# Designing a minibinder for an SMI1/KNR4 family protein

The target is an SMI1/KNR4 family protein from Planctomycetia.

Target sequence: MTKDCNALALLVRDIVGNPFRPVTFAPSWRSDTALSLAQGMYESRDFSATPILADALQDAGCDNDDVLNHCRGPGPHVRGCWVVDLVLGKE

Starting binder: PNYDEFLEKYSKKFLKIIEKASKNKSEIKKAKKEIKELFIELMKERKKKYTLEMVDEWADIMIKILLNN

Predicted complex (target, then binder):
């Protein structure tokens, strides 16, 4: 019962993030590596590389735990993922 | 508290739709349509950009996750 509710919530969270904790995405975090990863995941619809995206963002100077923990978390991650959308500038 | 209430509100709405479909497989197409409409409502509420293709993908994923339990 609550297991299904949690799975639904995780998908909604992936898409909308937390509007009550907005993230200011620094343009410097948008390295060539981060852009290539994000664009590739959108095109392939395979989001298994989100932990690698976290590494790329951290290497570029990202220290935002909400961003990094989301990418390294269990998912699901889909087209519309709030972190991937921030990287691609799809605000 | 607002974030948890927001997530719970939508999660319960999605779950209600899916519970009807899990009891009657002929209702899966109707459930998918209702889920897509609810995602569009959510995107409009959050002012988040979407395409109908993405909404279709989200609905398929949601149905797969819940009906494969």

Every structure and outcome here is a model's prediction, plausible but untested by experiment.

## The binder's N-terminus and third helix

Q: What does N2S+Y3F+M54S do to the starting binder?

A: Predicted affinity decreases. F3 still lies along target residues G17 to F20, but lacks the tyrosine's hydrogen bond to the G17 backbone. The two serines only graze target F20 and R79, where their predecessors packed. Any of these losses could contribute, and the starting design remains the incumbent, the best so far.

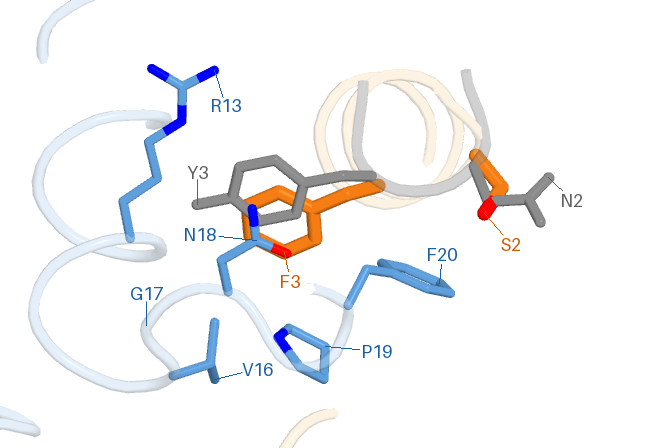
Y3F and N2S beside target R13 and V16 to F20, with old side chains gray, new ones orange and target residues blue. Here and below, any dashes link polar atoms that lie close in one sampled model; some don't hold up in repeat predictions, and the text doesn't count them.

Q: How does E53Y+M54V+E57I fare?

A: It lowers predicted affinity. Both binder glutamates formed salt bridges with target R45 and R79. Y53 offers hydrogen bonds instead, while V54 and I57 hardly reach the target. This pair of arginines probably prefers a negatively charged partner.

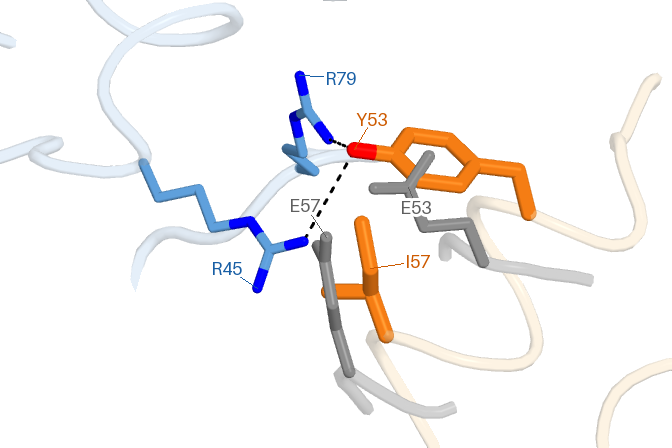
E53Y and E57I with target R45 and R79.

Q: What about M54L+I65M?

A: Predicted affinity increases, and this variant becomes the incumbent. L54 keeps the packing against target R79. Where I65 only brushed target A7, the longer, more flexible methionine rests against A7, L8 and L11. That added nonpolar contact is a likely cause, though neither replacement is tested alone.

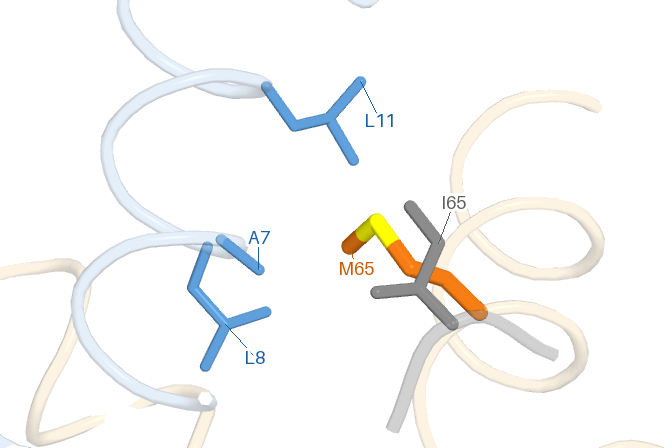
I65M with target A7, L8 and L11.

## Around the target's N-terminal helix

Q: What follows from P1W+F14I+L54V?

A: Predicted affinity falls. Binder F14 spans target L8 and V12, whereas the smaller isoleucine reaches only L8. W1 is as peripheral as the proline was, and V54 still meets target R79, so the missing ring is a reasonable suspect.

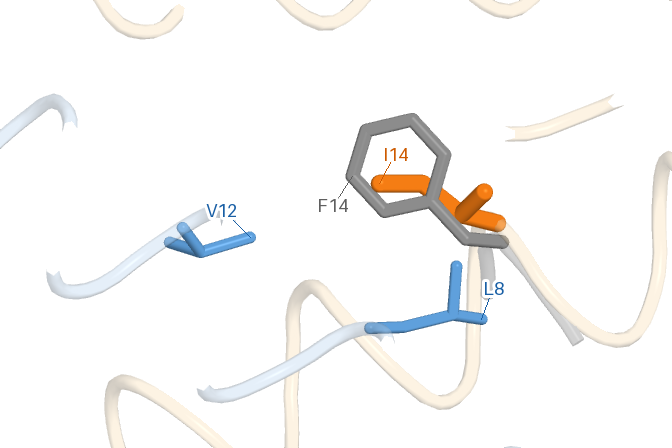
F14I with target L8 and V12.

Q: How does F6L+E8V+F14Y compare with the incumbent?

A: Predicted affinity decreases sharply. Binder positions 6 and 8 lose their respective contacts with target V16 and M1, and Y14 keeps target L8 but lets go of V12. A hydroxyl may be unwelcome on this nonpolar patch, although the three effects cannot be separated.

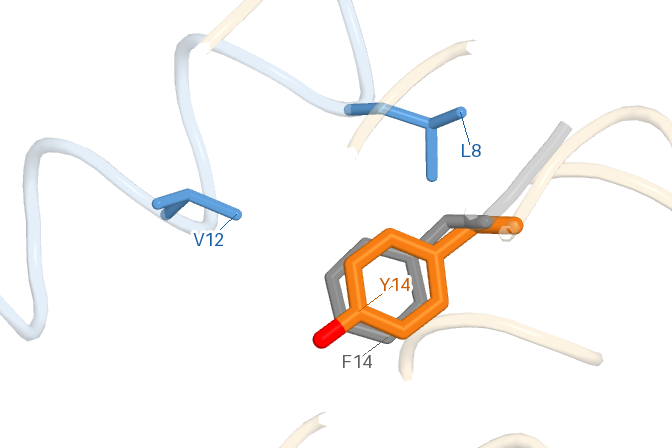
F14Y with target L8 and V12.

Q: What does S11A do on its own?

A: It raises predicted affinity and is carried forward. The serine touched target C5 and A9 and hydrogen-bonded to the A9 backbone. Alanine gives up that bond but keeps both neighbors and adds target L8. A small, nonpolar, helix-favoring residue seems to suit this close approach between helices.

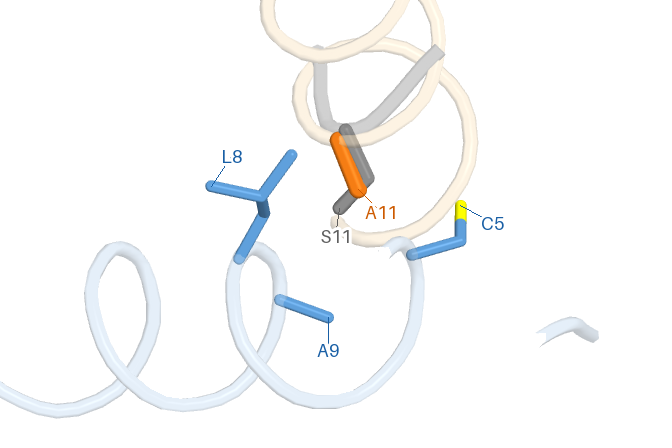
S11A with target C5, L8 and A9.

Q: And E8L+R46A+L66V?

A: Predicted affinity increases, giving a new incumbent. The binder's new L8 meets target M1 as the glutamate did, A46 keeps target V16 but loses P19, and V66 retains target D4 and L8. Nearby, binder M43 gains target V16, and binder K48 regains a hydrogen bond to the target's G80 backbone. Smaller side chains may let the helices settle differently, but other contacts are lost and no single cause stands out.

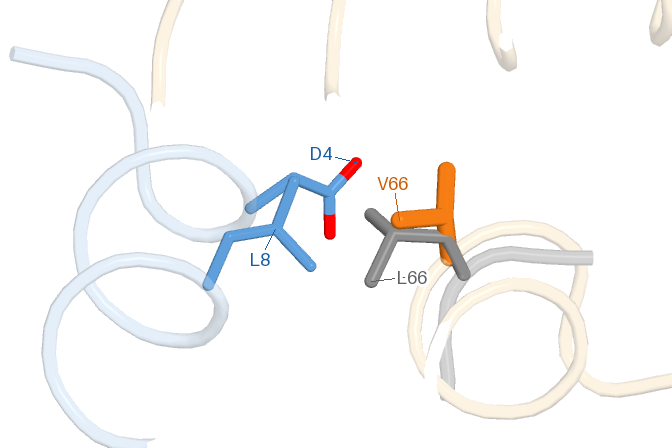
L66V with target D4 and L8.

## The target's G17 to F20 loop and the binder's ends

Q: What happens with Y3W?

A: Predicted affinity goes down. Tryptophan preserves the hydrogen bond to target G17 and even adds contact with V16. However, binder F6 loses target P19 and F20, and binder K48 loses its bond to the target's I15 backbone. The larger ring may fit at the expense of other residues.

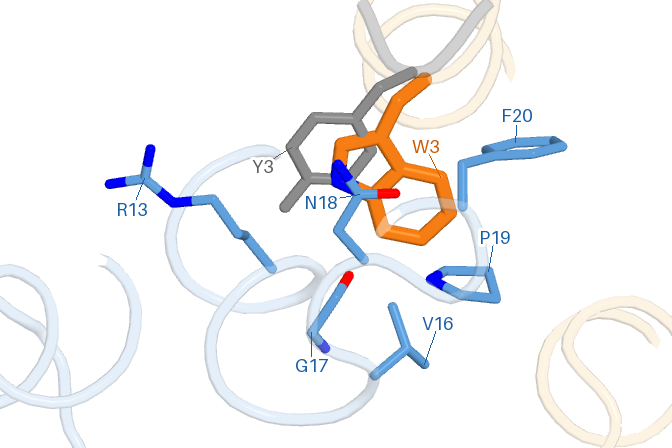
Y3W with target R13 and V16 to F20.

Q: Where does N2S+M65I+V66L lead?

A: To a large decrease in predicted affinity. I65 only skims target A7 and L11, where methionine packed, and binder K48 loses its packing on target D85. Positions 2 and 66 keep much the same contacts. The shorter reach at 65 may matter, but the outcome belongs to the whole combination.

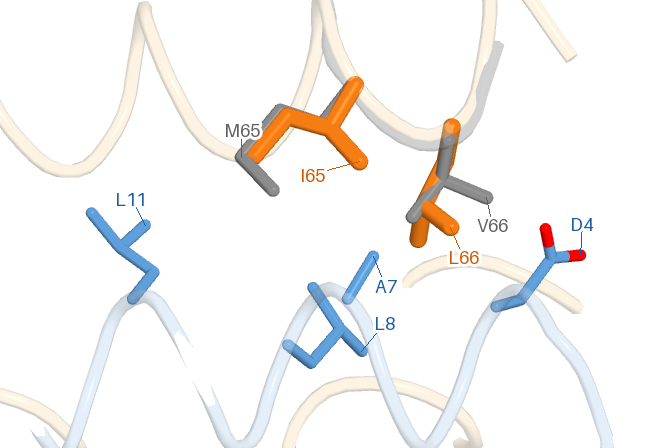
V66L and M65I with target D4, A7, L8 and L11.

Q: What is the effect of Y3R+A46T+L54F?

A: Predicted affinity drops steeply. Y3 covered target G17 to F20 and bonded to the backbone there, while arginine touches only N18. T46 adds target P19 and F54 adds target Y42, but binder M43 loses target V16 and binder K48 its packing on target D85. Reduced loop coverage may be only part of the explanation.

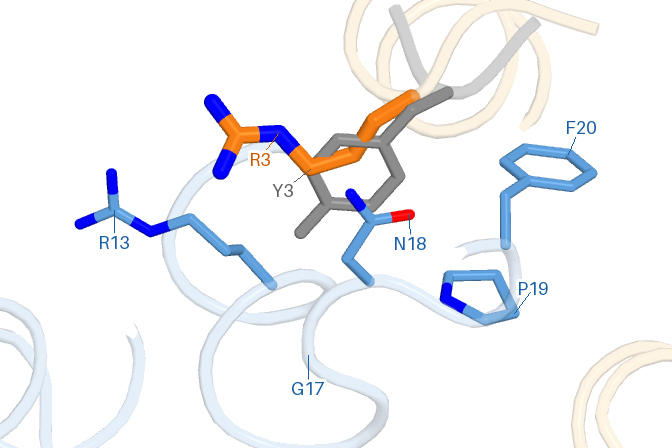
Y3R with target R13 and G17 to F20.

Q: How does Y3F+E45R turn out?

A: Predicted affinity decreases. F3 covers the target loop without the G17 hydrogen bond, and position 45 has no lasting target contact before or after. Binder D4 gains a salt bridge to target R13, but binder F6 and L42 lose packing, so the cost may be partly indirect.

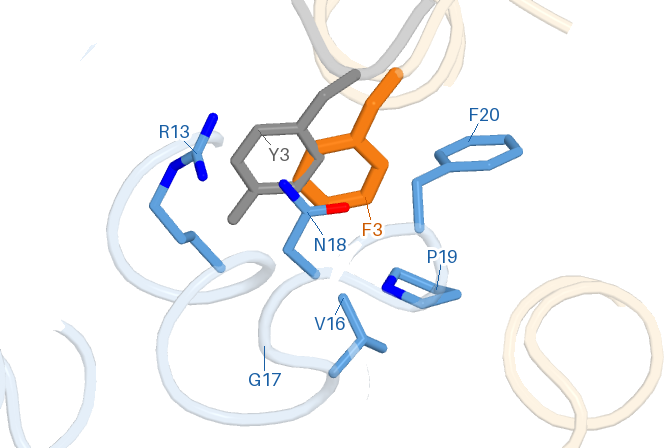
Y3F with target R13 and V16 to F20.

Q: What does N2E bring?

A: Predicted affinity is essentially unchanged, so the incumbent stays. Glutamate rests against target F20, which asparagine only brushed, but this extra contact at the edge appears to be worth little.

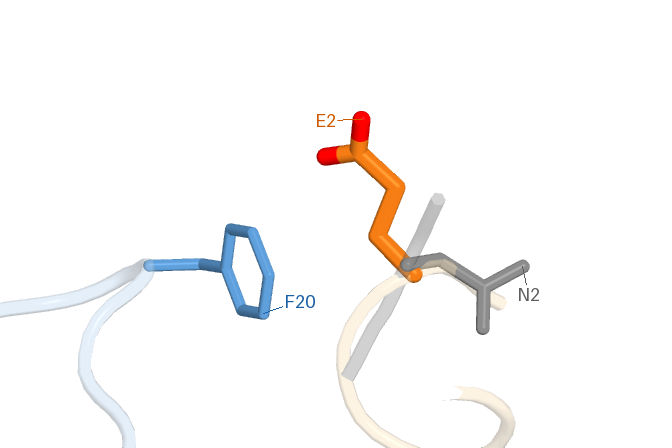
N2E with target F20.

## The binder's connecting loop and surrounding helices

Q: What comes of K49Q?

A: Predicted affinity holds steady, and the replacement is not kept. Lysine lay against target E91 and hydrogen-bonded to its backbone, while glutamine scarcely meets target K90 or E91. This link to the target's tail seems dispensable.

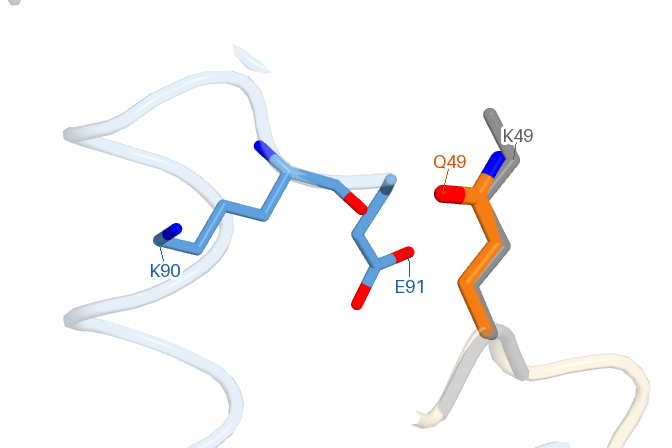
K49Q with target K90 and E91.

Q: What happens when the variant is Y3F+M65I?

A: Predicted affinity stays about level, leaving the incumbent in place. F3 loses the bond to target G17 but adds contact with R13. I65 trades target A7 and L11 for L8, while binder I61 picks up target L11. These shifts may compensate, and they show that neither replacement always brings a net loss.

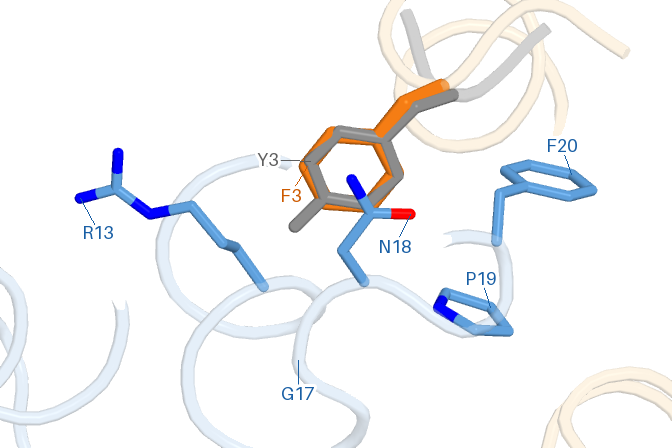
Y3F with target R13 and G17 to F20.

Q: How about Y3L+K48V+L54T?

A: There is little change in predicted affinity, and the incumbent stands. L3 touches only target N18, and T54 hardly reaches target R79. V48 packs against target V16, giving up the lysine's salt bridge to D85 and its bonds to the I15 and G80 backbones. The contacts do not explain why so much loss is tolerated.

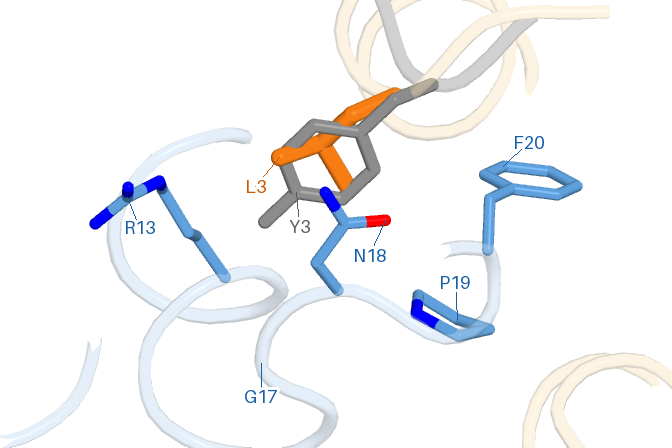
Y3L with target R13 and G17 to F20.

Q: What does N2L+A46L+W58Q do?

A: It greatly decreases predicted affinity. Yet Q58, like tryptophan, meets target I15 and bonds to the R79 backbone. L46 still touches target V16, and position 2 loses only a glancing contact. Binder F6 and L7 lose some packing, and tryptophan's bulk may support the interface or the binder's fold, but the cause is uncertain.

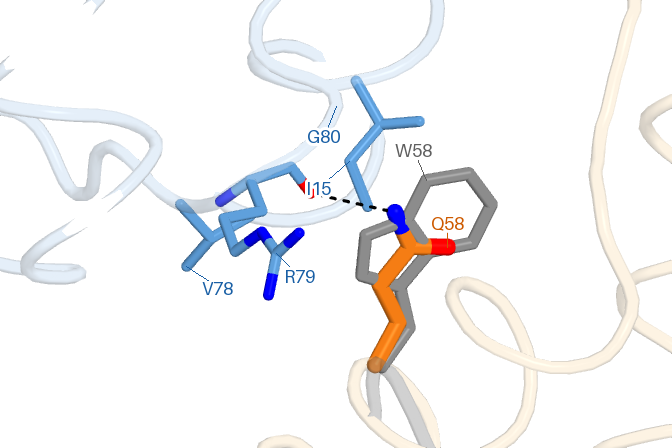
W58Q with target I15, V78, R79 and G80.

Q: How does L8Q+E57L fare?

A: Predicted affinity falls a long way. Q8 exchanges packing on target M1 for a hydrogen bond to N6. L57 still touches target R79 but cannot form the salt bridges to R45 and R79, and binder K48 loses both backbone bonds. As in the variant containing E57I, the lost charge is a plausible cause.

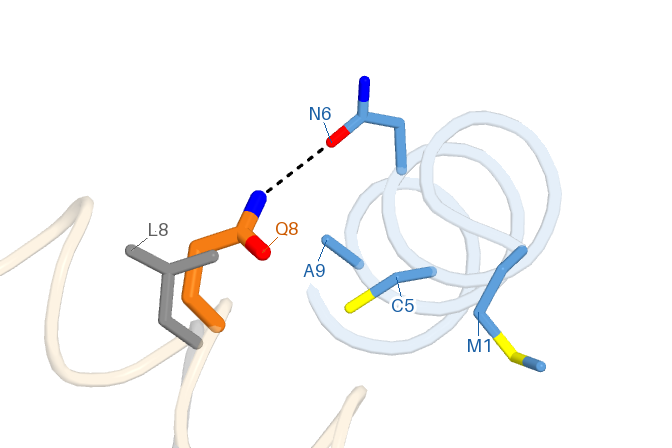
L8Q with target M1, C5, N6 and A9.

## The whole interface

The best design carries E8L+S11A+R46A+M54L+I65M+L66V. Its predicted affinity is far higher than that of the start, and its interface is modelled with confidence.

Final binder: PNYDEFLLKYAKKFLKIIEKASKNKSEIKKAKKEIKELFIELMKEAKKKYTLELVDEWADIMIKMVLNN

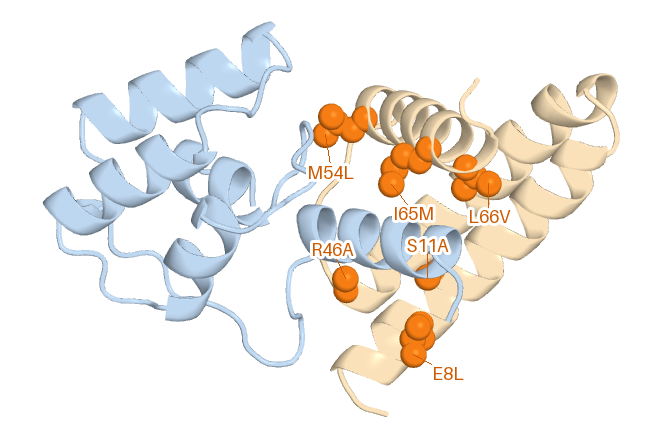
The final complex, with the target pale blue, the binder pale orange and side chains that differ from the start as orange spheres.

The predictions favor a nonpolar face over target A7, L8, A9, L11, V12, I15 and V16. Binder L7, A11, F14, L15, F39, L42, M43, A46, M62, M65 and V66 supply it. Alanine at 11 is the only gain traced to one replacement. Methionine at 65, leucine at 8 and 54, and smaller residues at 46 and 66 are favored as parts of combinations.

Around that face, the model prefers glutamate at binder position 57 opposite target R45 and R79, tryptophan at 58 against target I15, and phenylalanine at 14 against target V12, although each is only changed alongside other positions. Tyrosine at 3 covers the target's G17 to F20 loop, with phenylalanine or leucine tolerated in some combinations. Binder positions 2 and 49 appear forgiving.

The predictions argue against enlarging Y3 to tryptophan and, less directly, against arginine at 3, isoleucine or tyrosine at 14, nonpolar residues at 57 and glutamine at 58.